Shaping a nanobody against Spore-associated protein A

A phenylalanine juts from a strand of Streptomyces Spore-associated protein A, amid a patch of aromatic, aliphatic and polar side chains bordered by loops. This patch is the target for a 113-residue nanobody. Nothing here is measured at the bench: both the structures and the outcomes are computed predictions.

Target sequence: MAPSASAAAAGAYGCAGNQIDSYQVKTSGGAVYGNIYLYYDSSTGKNCAVNVATSAGAYGKPTFKFVMLVKCVAGTSAGSTCVQDTYIQDPTNTGVNYSQYAGPVSISAAGRCISVTGIISLSSGPTSSQAAYTGNATHCG

Starting nanobody: QVQLVESGGGLVQPGRSLRLSCAASGYTSVIFAMAWYRQAPGKQRELVASILSGGITDYADSVKGRFTISRDNGKNTVYLQMNSLKPEDTAVYYCNVNFEDYWGQGTQVTVSS

Predicted structure:
Amino acid sequence: MAPSASAAAAGAYGCAGNQIDSYQVKTSGGAVYGNIYLYYDSSTGKNCAVNVATSAGAYGKPTFKFVMLVKCVAGTSAGSTCVQDTYIQDPTNTGVNYSQYAGPVSISAAGRCISVTGIISLSSGPTSSQAAYTGNATHCG
Amino acid sequence: QVQLVESGGGLVQPGRSLRLSCAASGYTSVIFAMAWYRQAPGKQRELVASILSGGITDYADSVKGRFTISRDNGKNTVYLQMNSLKPEDTAVYYCNVNFEDYWGQGTQVTVSS
Repeated sequence: MAPSASAAAAGAYGCAGNQIDSYQVKTSGGAVYGNIYLYYDSSTGKNCAVNVATSAGAYGKPTFKFVMLVKCVAGTSAGSTCVQDTYIQDPTNTGVNYSQYAGPVSISAAGRCISVTGIISLSSGPTSSQAAYTGNATHCG
Repeated sequence: QVQLVESGGGLVQPGRSLRLSCAASGYTSVIFAMAWYRQAPGKQRELVASILSGGITDYADSVKGRFTISRDNGKNTVYLQMNSLKPEDTAVYYCNVNFEDYWGQGTQVTVSS
């Protein structure tokens, strides 16, 4: 089914297409600091991800917020470790902080698995990050 | 099993250099970050430097300009080049993966005349 005229998925933090997955970015204690939303746009063939902070994850405050999509090397199986072929990330430079979310980031990965990573820190830089998500190979179509 | 093996520590004089290495093995997930922490006697473990798989680095203010973190993504190995060492750099240095609460034995760095 085509996206609705409201384009809720298309207007969601700059990703186009339909949401195909989501991941919680948690501290070791289980507090959810962010949610990664993964979209697929059939018109371009791209996966797109954003990592949106929760209030516990300093939504509204400029802190380190990070999202990364990795295209895995050919021959990677779902559920296995994703060896990086190519990637796209946001931010790309040290010292960049965001108030609400990181992304959007998009990558074409037809016939390949992808892996998604997100970090939400309560401070600047990844060094004080208290919450992260990283997945093994997935969405291998 | 996950293992972290730090090496390269030693006793050196102030102003000298050391290069630490750490190999991570046994991981079944993506290693997106590697880092060095240190802990001096009686103090809390503190972050020294971190590097993400995409190359973003960060450093504690006390080591900026003197220490350089780097990684070999193909070998899951992180390095810390420590130049212009000072007595206050004396500590056990630990590497870390993905900012998780898992630690190896560490490697002792002692800077004294």

Residues are numbered sequentially along each chain, not by an antibody scheme. Every swap is in the nanobody, and each variant is compared with its parent, the best design up to that point.

1. What does F32G+D58E do, when binder Phe32 in CDR1 rests on target Thr117, Ile119, Ala132 and Thr134, and binder Asp58 in CDR2 meets target Pro126? Prediction: Expected affinity falls sharply, and the nanobody cannot be placed reliably. Losing the broad aromatic contact is a plausible cause, though the swaps are not tested separately.

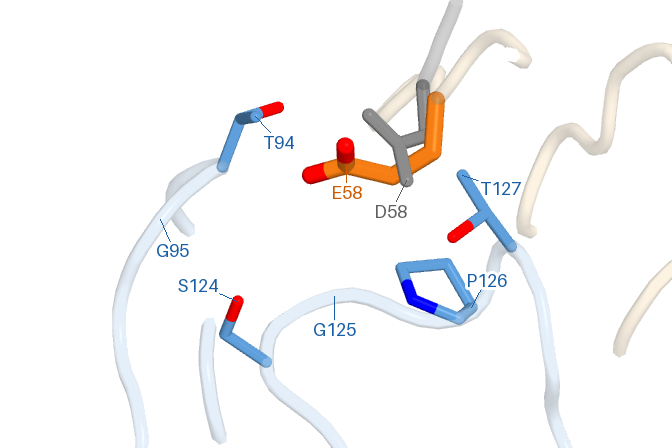
D58E near target Thr94, Gly125 and Pro126, with the old side chain gray, the new one orange and target residues blue. The close-ups each come from a single predicted structure, whose polar contacts are dashed; the text follows the consensus of the predictions, so the two can differ.

2. Binder Leu52 in CDR2 nestles among target Phe64, Phe66, Ile119 and Pro126, the last also touched by binder Asp58. How does L52Y+D58T fare? Prediction: It is a far poorer predicted binder, with no dependable placement. Tyrosine may be too bulky for this hydrophobic cluster, but the swap at 58 could also contribute.

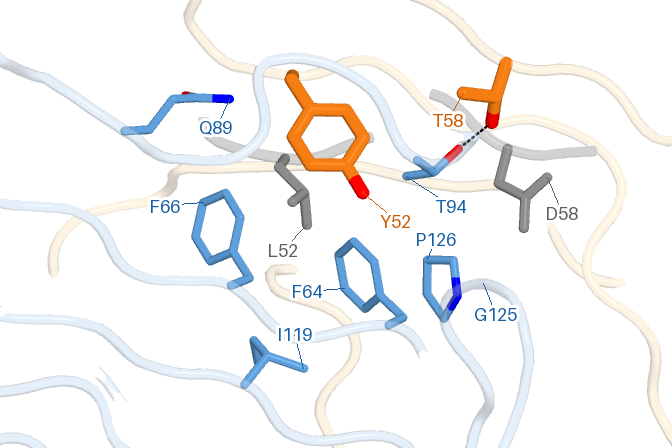
L52Y+D58T beside target Phe64, Phe66, Ile119 and Pro126.

3. What if L52M alone replaces the leucine in that cluster? Prediction: The swap is expected to hurt. Of the leucine's partners, Met52 keeps only target Phe66, suggesting that a long, flexible chain fits here less well than a branched one.

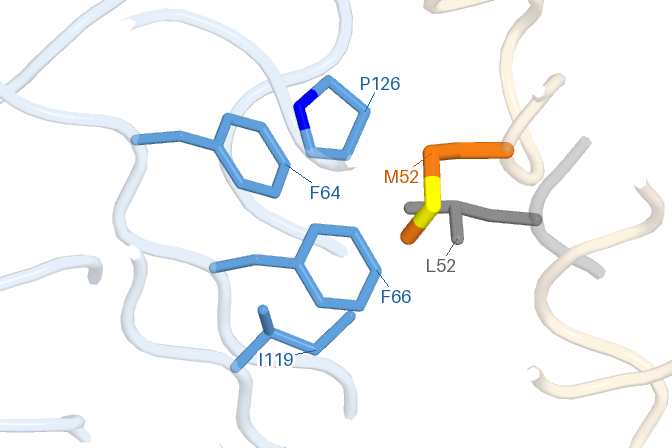
L52M among target Phe64, Phe66, Ile119 and Pro126.

4. And L52V, which shortens the side chain facing those same target residues? Prediction: Valine is predicted to improve binding, and it is carried forward. Val52 holds target Phe66 and Ile119, while binder Ser53 gains hydrogen bonding to target Gln89. A compact branch probably lets CDR2 settle more comfortably against the strands.

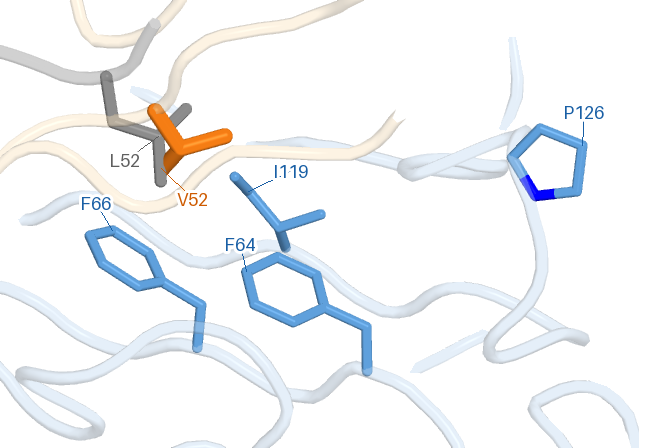
L52V with target Phe64, Phe66, Ile119 and Pro126.

5. Binder Phe32 still covers target Thr117, Ile119, Ala132 and Thr134, while binder Gly54 grazes target Tyr87, Gln89 and Thr92. What comes of F32I+G54L? Prediction: Modelled affinity rises, and both swaps enter the parent. Ile32 gives up target Ala132 but adds Phe66 and Met68. Leu54 finds no lasting partner, although the backbone of binder Gly55 now hydrogen-bonds to target Thr94. A better hydrophobic fit at 32, an adjusted CDR2, or both could be responsible.

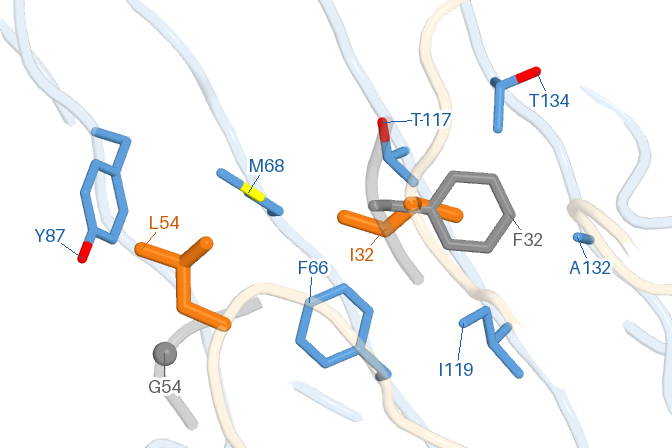
F32I+G54L near target Phe66, Met68, Tyr87 and Ile119.

6. What happens with V30R+I32V, given that binder Val30 only brushes target Thr134 and Gly135, and binder Ile32 contacts target Phe66, Met68, Thr117, Ile119 and Thr134? Prediction: This variant is a better predicted binder and becomes the parent. Arg30 lies against target Val70 and Cys82 and hydrogen-bonds to Gln84. Val32 retains target Phe66 and Thr117, and binder Leu54 now reaches target Tyr87. Arginine plausibly suits this mixed surface by offering a hydrocarbon stem and a polar tip.

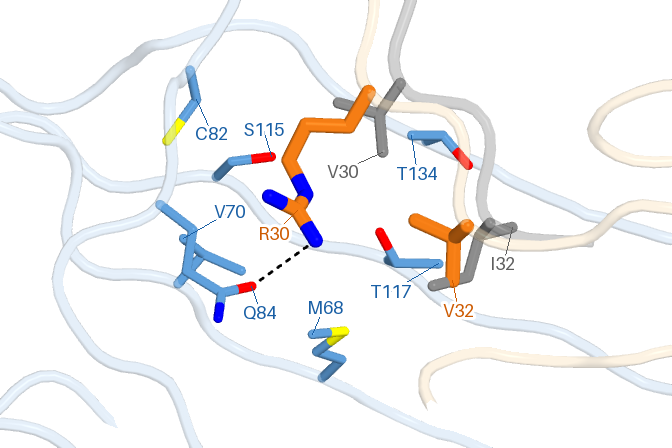
V30R+I32V beside target Val70, Cys82, Gln84 and Thr117.

7. Binder Val52 now sits against target Phe64, Phe66 and Ile119, and binder Leu54 against target Tyr87. What follows from V52L+L54G? Prediction: Restoring these starting residues is expected to hurt badly. Leu52 adds target Pro126 and the Gly54 backbone bonds to target Gln89, but the nanobody shifts. Binder Arg30 and Ser53 lose their hydrogen bonds to target Gln84 and Gln89, respectively, which may outweigh the gains.

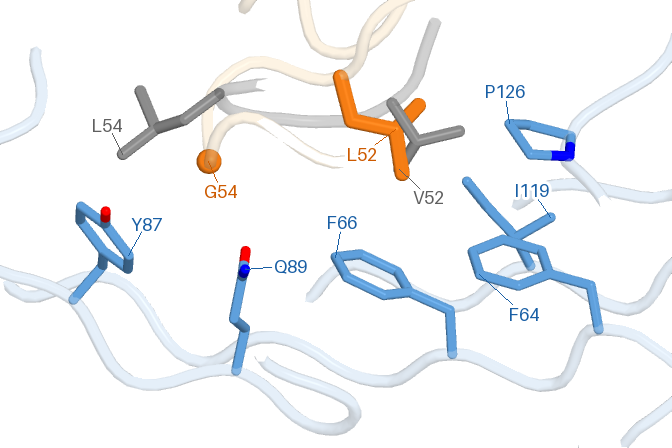
V52L+L54G near target Phe66, Tyr87, Gln89 and Pro126.

8. How does Y59G+F99K turn out, where binder Tyr59 skims target Ser124 and binder Phe99 in CDR3 leans on target Ile119 and Gln130? Prediction: Computed affinity drops steeply, and no trustworthy bound arrangement emerges. Lysine may be a poor substitute for a ring beside target Ile119, and glycine may loosen the end of CDR2.

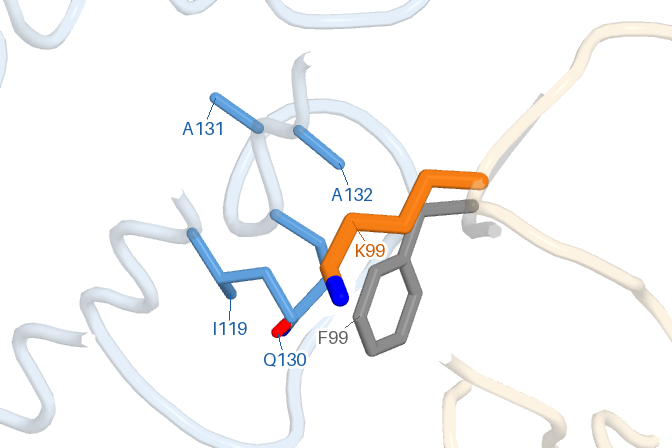
F99K laid onto the parent's pose, with target Ile119, Gln130 and Ala132.

9. Binder Ser29 lightly touches target Thr81, Thr134 and Asn136, while binder Ser53 contacts target Phe66 and hydrogen-bonds to Gln89. What is the effect of S29T+S53D? Prediction: The pair is predicted to impair binding greatly. Thr29 stays peripheral, whereas Asp53 trades the serine's partners for target Met68. The lost hydrogen bond and a charge beside nonpolar residues are likely costs.

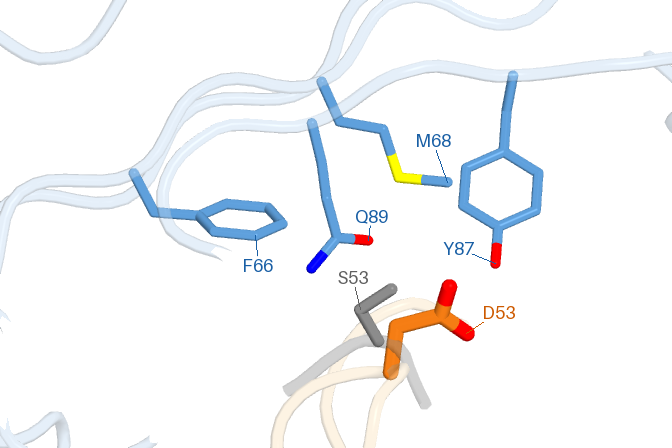
S53D among target Phe66, Met68, Tyr87 and Gln89.

10. What about F99Y+D101R in CDR3, where Phe99 meets target Ile119 and Gln130, and binder Asp101 meets target Ser28? Prediction: The variant is a much poorer predicted binder. Tyr99 keeps the ring's contacts, adds target Ala132 and hydrogen-bonds to Gln130, but Arg101 nearly lets go of target Ser28. Binder Arg30, Ser53 and Leu54 also lose contacts, so the local gain seems to be outweighed elsewhere.

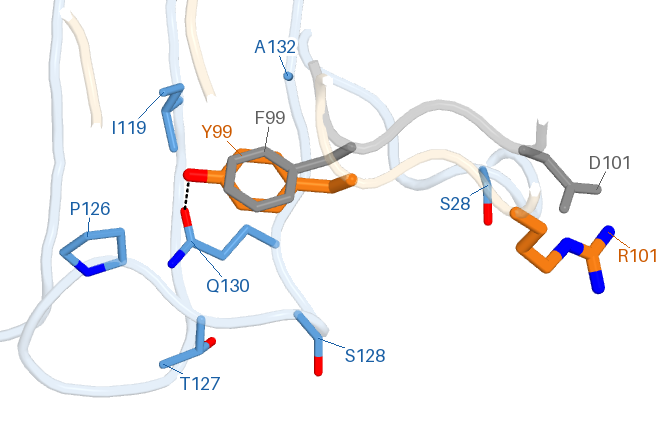
F99Y+D101R with target Ser28, Ile119, Gln130 and Ala132.

11. Binder Val32 touches target Phe66 and Thr117. What does V32F do by itself? Prediction: Expected affinity falls a long way. The ring regains its original partners, but the nanobody moves, separating binder Arg30 from its hydrogen bond with target Gln84 and binder Val52 from target Phe64. In this parent, a large residue at 32 appears incompatible with the surrounding fit.

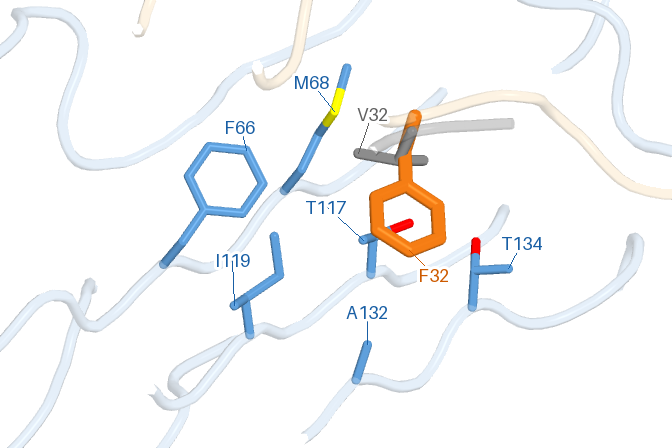
V32F beside target Phe66, Thr117, Ile119, Ala132 and Thr134.

12. Binder Tyr27 in CDR1 has no persistent contact with the target. How does Y27T fare? Prediction: It is expected to hurt severely. Thr27 has no stable partner either, so direct contacts do not explain the result. Binder Leu54 leaves target Tyr87, and the tyrosine may act indirectly by supporting the shape of CDR1.

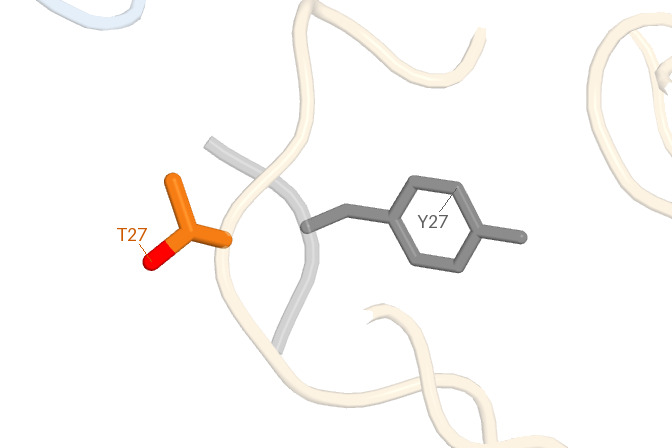
Y27T, with no target residue near enough to be drawn.

13. What results from R30I, when binder Arg30 lies on target Val70 and Cys82 and hydrogen-bonds to Gln84? Prediction: Isoleucine is predicted to impair binding markedly. It preserves the nonpolar contacts but cannot supply the hydrogen bond. This single swap suggests that arginine's reach and polar tip matter beyond its packing.

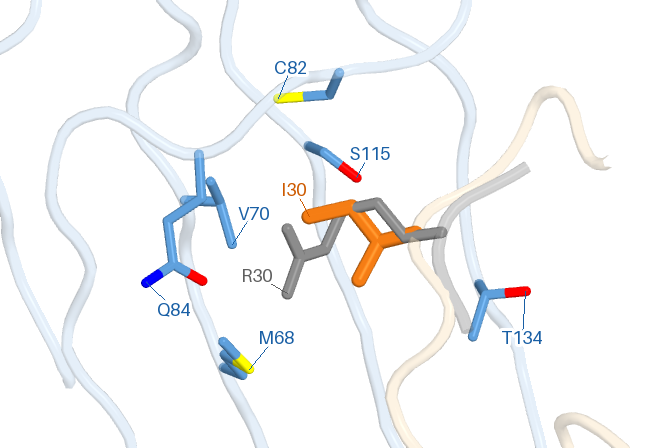
R30I near target Val70, Cys82 and Gln84.

14. Binder Val32 rests on target Phe66 and Thr117, and its neighbour Ala33 just reaches target Ile119. Where does V32T+A33L lead? Prediction: Modelled affinity falls heavily. Thr32 keeps the same partners and Leu33 only grazes target Ile119 and Gln130, yet the nanobody shifts and its Arg30 comes off target Val70 and Cys82. Either polarity at 32 or bulk at 33 could disturb the fit.

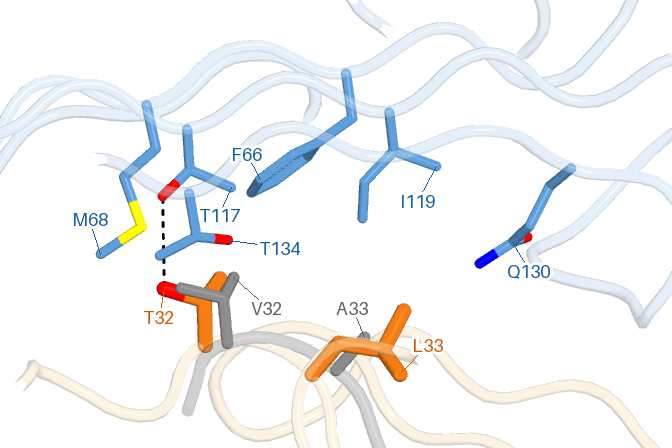
V32T+A33L with target Phe66, Thr117, Ile119 and Gln130.

15. What does Y27V+A33N bring, with binder Tyr27 lacking a regular partner and Ala33 faintly touching target Ile119? Prediction: It gives a far poorer predicted binder. Val27 remains unengaged, Asn33 brushes target Pro126, and the nanobody repositions, taking its Ser53 off target Phe66. Given Y27T, losing the tyrosine might be enough to explain this.

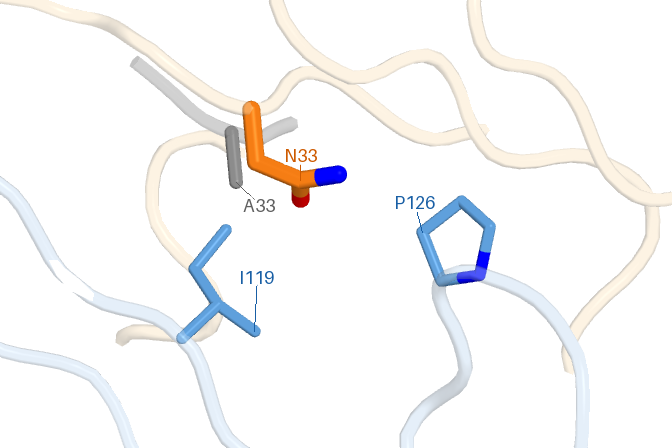
A33N near target Ile119 and Pro126.

16. Binder Ser29 skirts target Thr81, Thr134 and Asn136, as binder Tyr59 does target Ser124. How does S29R+Y59R compare with the parent? Prediction: The pair is expected to hurt. Arg29 hydrogen-bonds to the backbone of target Thr134 and rests against Asn136, while Arg59 hardly reaches target Pro126. These added contacts leave the decline unexplained, though Tyr59 may have a structural role.

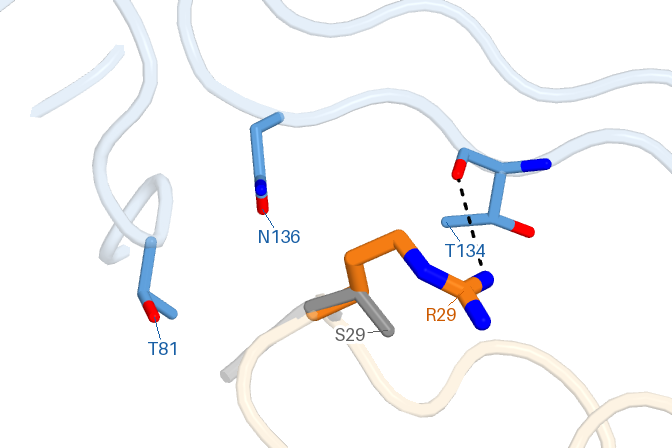
S29R beside target Thr81, Thr134 and Asn136.

17. What if S29F puts a ring in place of that serine at the fringe of target Thr81, Thr134 and Asn136? Prediction: Computed affinity falls sharply. Phe29 makes only glancing contact with target Thr81 and Asn136. The contacts offer no clear cause, but this polar edge probably has little to offer a hydrophobic ring.

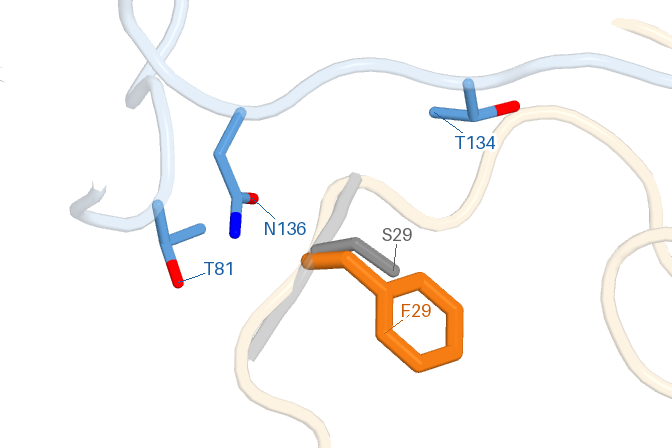
S29F with target Thr81, Thr134 and Asn136.

The best design is variant 6, which carries V30R+F32V+L52V+G54L relative to the start. It is a far better predicted binder than the starting nanobody, and its interface is modelled with confidence.

Final nanobody: QVQLVESGGGLVQPGRSLRLSCAASGYTSRIVAMAWYRQAPGKQRELVASIVSLGITDYADSVKGRFTISRDNGKNTVYLQMNSLKPEDTAVYYCNVNFEDYWGQGTQVTVSS

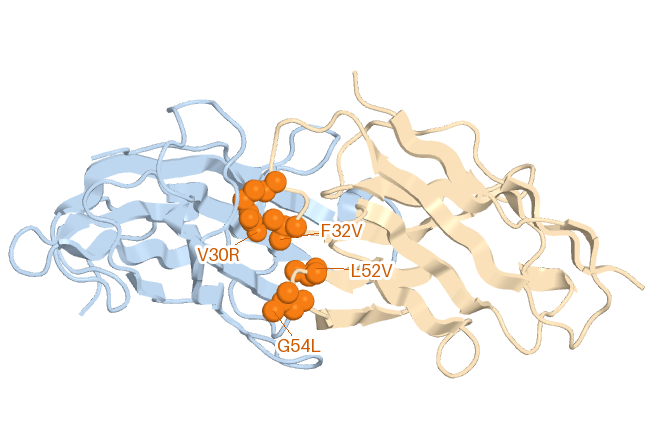
The whole final complex, with the target pale blue, the binder pale orange and the side chains that differ from the start as orange spheres.

What does this target want from a binder? The predictions favor compact, branched, nonpolar side chains at binder positions 32 and 52, facing target Phe64, Phe66, Thr117 and Ile119. Around that core, they favor binder Arg30 reaching target Gln84 and a small polar Ser53 bonding to target Gln89. Binder Leu54 on target Tyr87 and binder Phe99 on target Ile119 and Gln130 belong to the preferred arrangement, although these positions and 53 are only changed alongside others. Further support comes from binder Ile56 on the target's phenylalanines, CDR2 backbone hydrogen bonds to target Thr94, and framework Tyr37, Leu47 and Trp103 along the target stretch from Ser124 to Gln130.

The predictions argue against a ring at binder position 29 or 32, a side chain longer than valine at 52, isoleucine at 30, and replacing Tyr27. Paired swaps also advise caution with charge at 53 or 99, enlarging Ala33 and replacing Tyr59. Variants that add a local contact while unsettling the rest of the interface tend to be poorer predicted binders, so the fit of all the loops is best judged together.